Tuning a minibinder against a Pseudomonas DUF4158 protein

The target is a DUF4158 domain-containing protein from Pseudomonas amygdali: MTQTWSEADVEDLWLLQPDEISLLPGRFDKSRLGFALQFKFRQVYGRYPEQLDEIASPVITGLAKQVGVDESTLSMYVFDSRQGQRHRKAIRHFLGYQLPTGKVNRPGFLGDSNL

The starting binder has 73 residues: QQEEEEEAEAREDEYIASFRLLFMLYQRMPPEGREILRRMRKKVRQALRQGDLVAFRRYRAILEAMLEFAERQ

The target's site includes acidic residues (Asp9, Asp12, Asp19, Glu20), basic ones (Arg42, Arg92) and greasy ones (Trp5, Leu13, Val44, Leu95, Leu99). Every structure and outcome here comes from computation, with no laboratory measurement behind it. Each variant makes replacements in the template, the best binder so far.

The first variant changes leucine 48 to alanine, and predicted binding is enhanced. The starting binder has no reliable placement on the target, whereas this one settles with Ala48, on its second helix, grazing the target's Gln98, Leu99 and Pro100. A smaller side chain may let the helix approach this loop. The variant becomes the template.

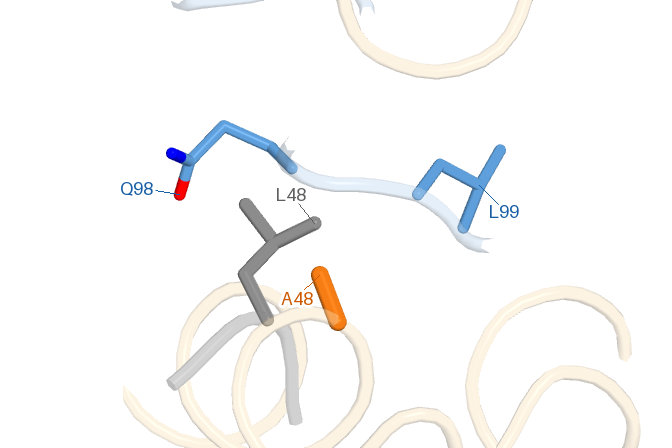
Leucine 48 to alanine near the target's Gln98 and Leu99, with the old side chain gray, the new one orange and target residues blue. Throughout, dashed lines are the polar contacts of just the one model drawn; some don't hold up in repeat predictions, and the text doesn't count them.

The outcome of glutamine 2 to methionine is no real change in predicted binding. Neither residue, at the tip of the first helix, keeps contact with the target, and the template stays.

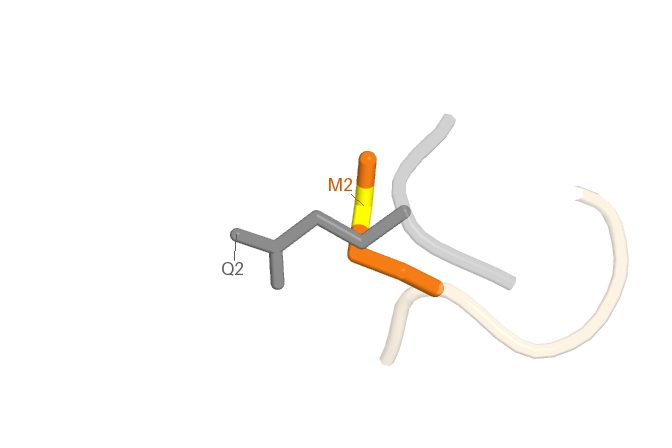
Glutamine 2 to methionine, with no target residue close enough to draw.

Arginine 20, phenylalanine 23 and arginine 41 each go to tyrosine, and the computed comparison is a tie. Tyr41 packs against the target's Leu13 and Val44 and hydrogen-bonds to the latter's backbone, but Tyr20 and Tyr23 touch less than their predecessors. The binder also shifts, losing salt bridges to the target's Asp9 and Glu20. Gains and losses seem to cancel, and nothing is kept.

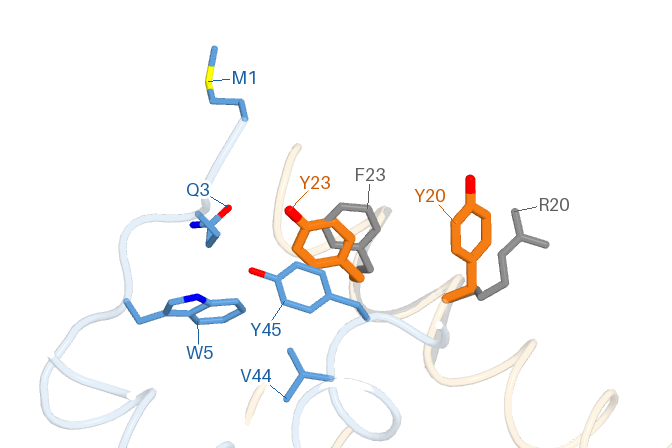
Phenylalanine 23 and arginine 20 to tyrosine, by the target's Trp5, Val44 and Tyr45.

Under phenylalanine 23 to methionine with tyrosine 26 to alanine, predicted affinity goes down. In the template, Phe23 lies against the target's Trp5, Val44 and Tyr45, while Tyr26 covers its Leu13 and hydrogen-bonds to its Asp9 and Asp12. With both rings gone, the binder has no dependable placement, though neither replacement can be blamed alone.

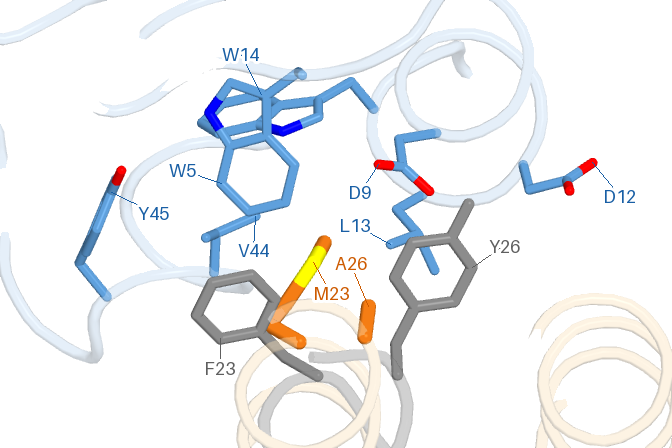
Phenylalanine 23 to methionine and tyrosine 26 to alanine, by the target's Trp5, Asp12 and Leu13.

Next come glutamic acid 12 to tryptophan, alanine 48 to leucine and phenylalanine 56 to methionine; modelled binding is greatly diminished, and again no placement is reliable. The variant gives up Glu12's salt bridge to the target's Arg42 and hydrogen bond to its Tyr48, removes the ring resting on its Leu99, and restores bulk at position 48. Any of these could contribute.

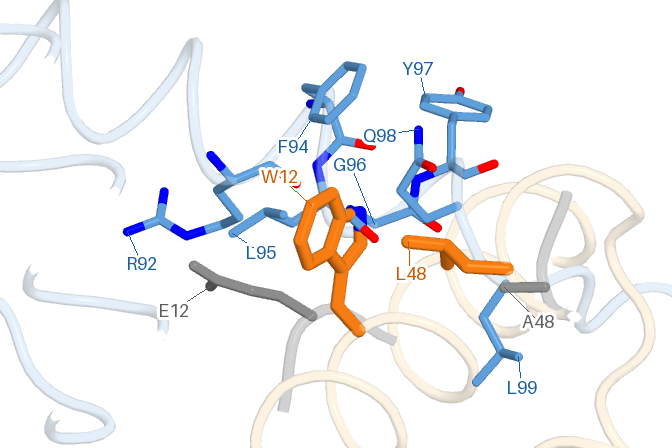
Glutamic acid 12 to tryptophan and alanine 48 to leucine, overlaid on the template's pose by the target's Arg92, Leu95 and Leu99.

Phenylalanine 23 to valine with glutamine 27 to arginine yields a predicted gain in binding. Val23 trades the target's Tyr45 for Leu13, and the neighboring binder residue Phe19 now packs on the target's Leu13, Gln43 and Val44. The longer Arg27 keeps a hydrogen bond to the target's Gln3, adds one to its Thr4 backbone and lies against its Trp5. Closer packing and longer reach may both help, and the pair is carried forward.

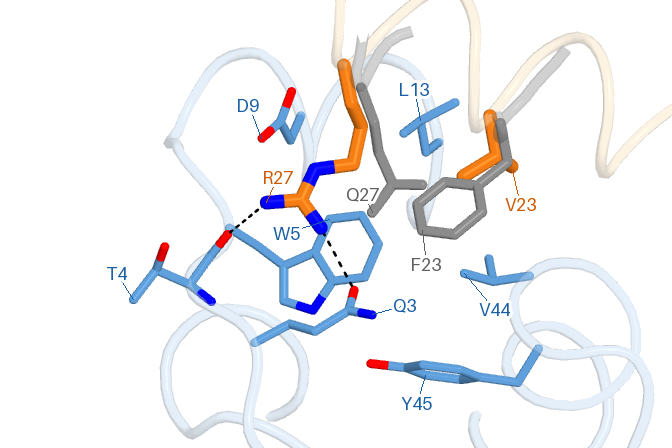
Phenylalanine 23 to valine and glutamine 27 to arginine, by the target's Thr4, Trp5, Leu13 and Val44.

Arginine 41 to lysine, set against the template, gives the variant the predicted advantage. Both side chains hydrogen-bond to the backbone of the target's Asp12, but arginine also sits near the target's positive Lys40. Lysine keeps the bond without that close approach, plausibly easing repulsion, and joins the template.

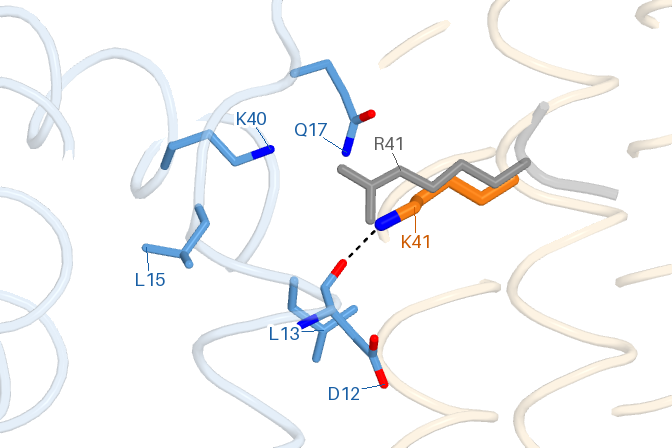
Arginine 41 to lysine, by the target's Asp12 and Lys40.

Under arginine 45 to asparagine, expected affinity goes up. Arg45 forms salt bridges with the target's Asp19 and Glu20, whereas Asn45 only brushes its Gln17, so the local contacts do not explain the gain. The binder's Arg49 newly packs on the target's Phe94, perhaps benefiting from a smaller neighbor. Asn45 is kept.

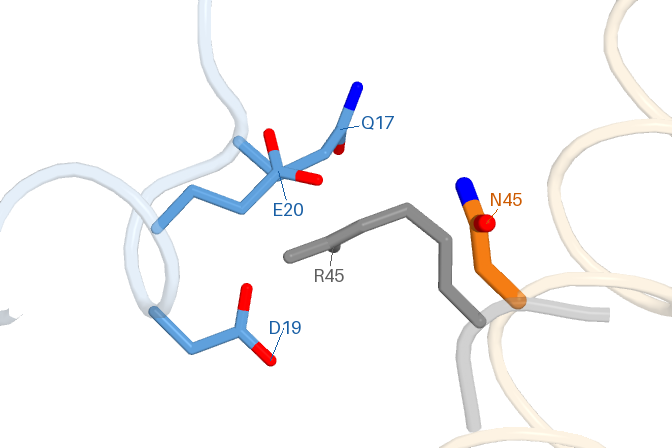
Arginine 45 to asparagine, by the target's Gln17, Asp19 and Glu20.

With glutamine 50 to alanine, predicted binding is preserved. Neither version of this second-helix residue holds on to the target, so the template is unchanged.

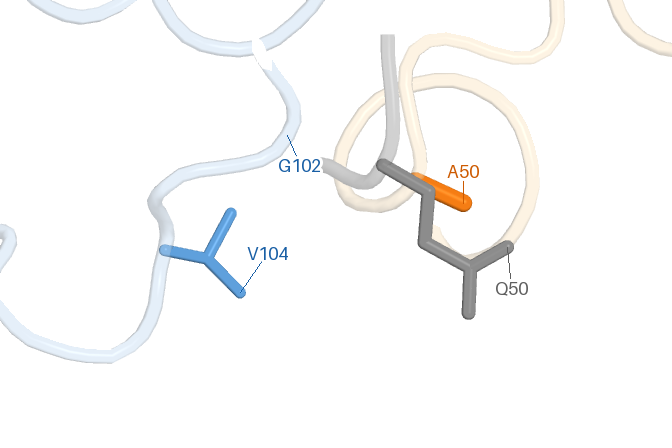
Glutamine 50 to alanine, near the target's Gly102 and Val104.

The outcome of phenylalanine 19 to leucine, alanine 48 to leucine and arginine 49 to lysine is a large predicted loss of binding. Leu19 keeps the target's Gln43 but no longer reaches its Leu13 or Val44. Lys49 retains the salt bridge to the target's Asp19 while losing Glu20 and Phe94. Leu48 only skims the target, and the whole binder shifts. Even chemically similar replacements can shed contacts, though their separate costs are unknown here.

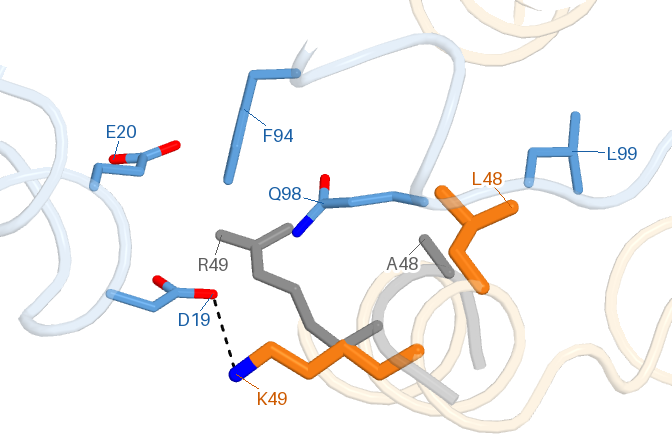
Arginine 49 to lysine and alanine 48 to leucine, by the target's Asp19, Glu20, Phe94 and Leu99.

Arginine 34 to isoleucine leaves the computed advantage with the template. Arg34, on the second helix, forms salt bridges with the target's Asp9 and Asp12. Isoleucine hardly reaches Asp12 and offers no charge, which likely suits this acidic patch poorly.

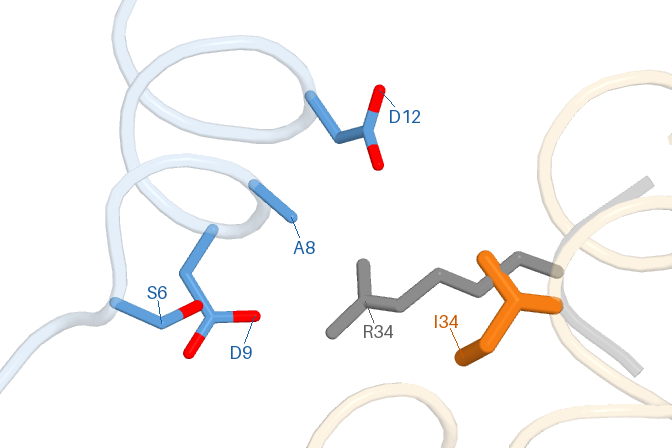
Arginine 34 to isoleucine, by the target's Asp9 and Asp12.

Under glutamic acid 14 to valine, tyrosine 26 to methionine and glutamic acid 35 to aspartic acid, predicted affinity goes up. Val14 lays a greasy side chain on the target's Leu99, where glutamic acid had no lasting contact. Met26 covers the target's Asp12 and Leu13 as tyrosine did, and position 35 stays out of contact. The binder shifts, bringing its Glu5 to the target's Lys89 and His93, and its Ala8 to His93. The credit cannot be divided, and all three enter the template.

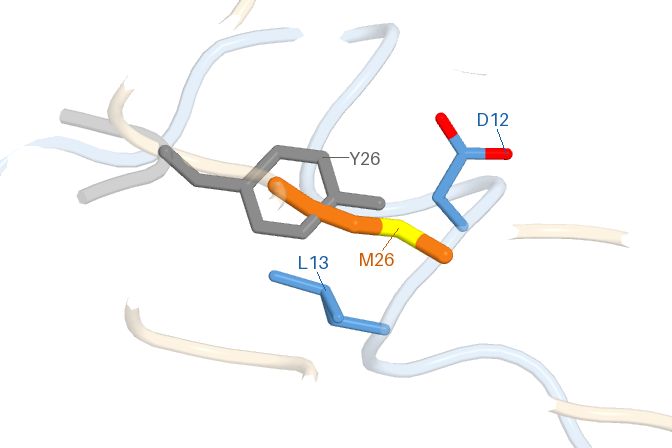
Tyrosine 26 to methionine, by the target's Asp12 and Leu13.

With tyrosine 15 to histidine, modelled binding is diminished. Tyr15 packs on the target's Gln43 and Leu95, but the smaller ring keeps only Leu95. The binder's Glu5 and Ala8 also lose packing, suggesting that tyrosine helps seat the first helix.

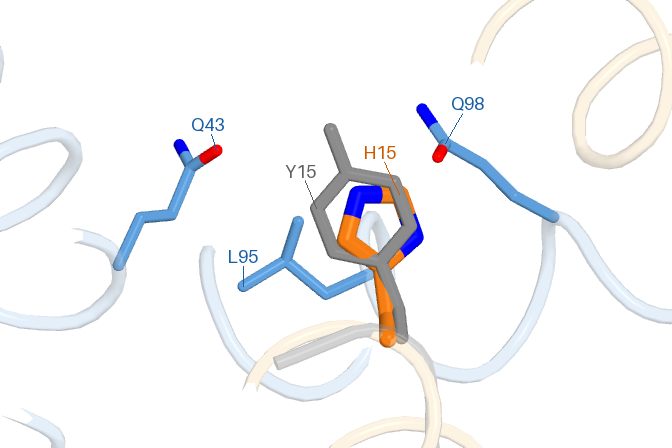
Tyrosine 15 to histidine, by the target's Gln43 and Leu95.

Lysine 41 to serine brings a large loss in predicted binding. Serine appears too short to reach the backbone of the target's Asp12, and makes no lasting contact. Farther away, the binder's Arg11 loses its hydrogen bond to the target's Leu99 backbone, so the lysine may steady more than its own surroundings.

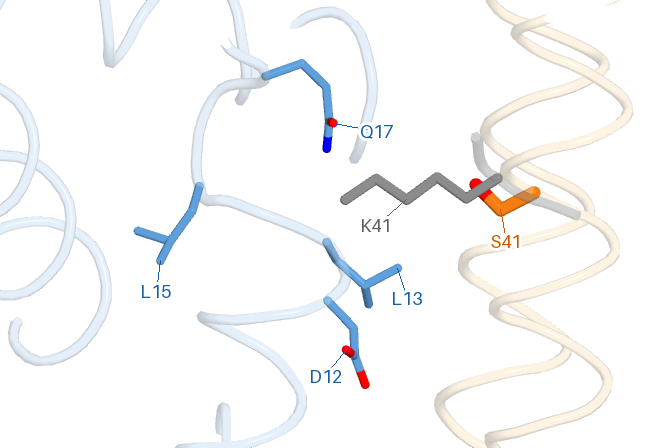
Lysine 41 to serine, by the target's Asp12 and Leu13.

Tyrosine 15 to histidine with methionine 24 to alanine gives the template the predicted edge. His15 now hydrogen-bonds to the backbone of the target's Leu95, but again misses Gln43, and the binder's Glu5 and Ala8 again lose packing. Position 24 has no steady contact either way, so histidine, which also lost alone, is the likely cause.

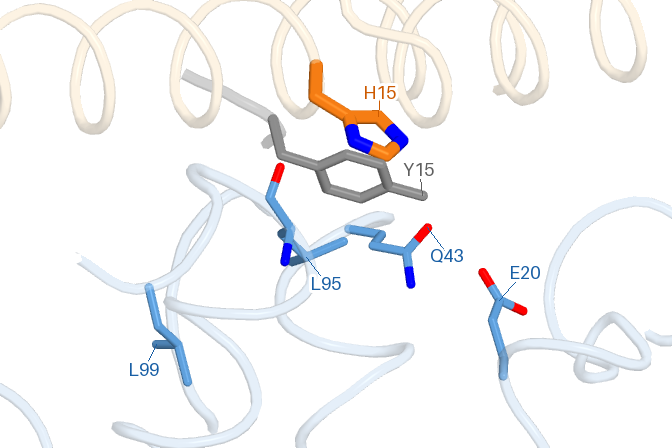
Tyrosine 15 to histidine, by the target's Gln43, Leu95 and Leu99.

Under glutamine 2 to methionine, glutamine 50 to alanine and alanine 65 to arginine, expected affinity holds steady. Only Gln50's faint touch on the target's Gln98 disappears, and none of the new residues engages the target. The template stands.

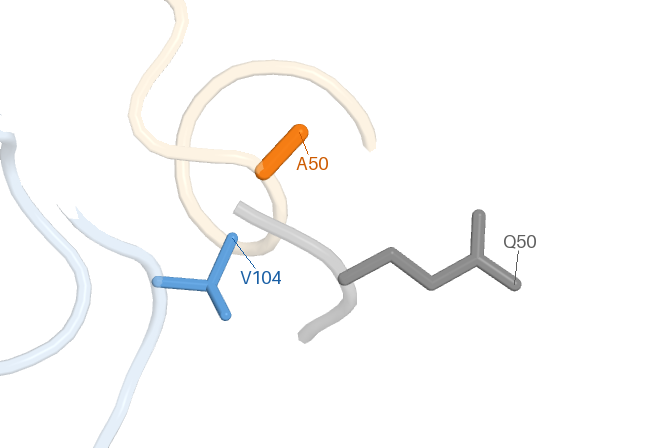
Glutamine 50 to alanine, near the target's Val104.

The best design carries Val14, Val23, Met26, Arg27, Asp35, Lys41, Asn45 and Ala48. It has a confidently modelled interface and is predicted to bind far better than the start: QQEEEEEAEAREDVYIASFRLLVMLMRRMPPEGRDILRRMKKKVNQAARQGDLVAFRRYRAILEAMLEFAERQ

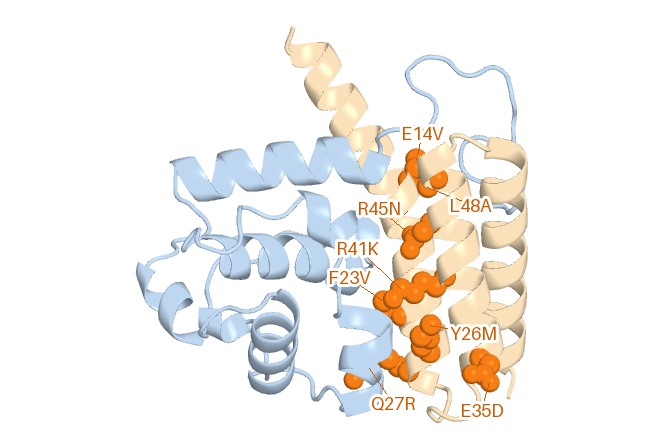
The final complex, with the target pale blue, the binder pale orange and side chains that differ from the start as orange spheres.

For this target, the predictions favor a first helix that covers the greasy patches. The binder's Phe19, Val23 and Met26 gather around the target's Leu13, Val14 rests on its Leu99, and Tyr15 spans its Gln43 and Leu95. At the edge, Arg27 reaches the target's Thr4 and Trp5. Of these, only Tyr15 has been tested alone.

They also favor matched charges. The binder's Glu5, Glu12 and Asp13 face the target's Arg42 and Arg92, while its Arg34 and Arg38 meet the Asp9 and Asp12 patch and its Arg49 meets Asp19 and Glu20. Position 41 does best with lysine, which reaches the target's Asp12 backbone. Alanine suits position 48, and asparagine beats arginine at 45 despite giving up salt bridges.

The predictions argue against leucine at binder position 48, isoleucine at 34, serine at 41 and histidine at 15. The replacements tried at 2, 50 and 65, which have little or no contact with the target, make no real difference.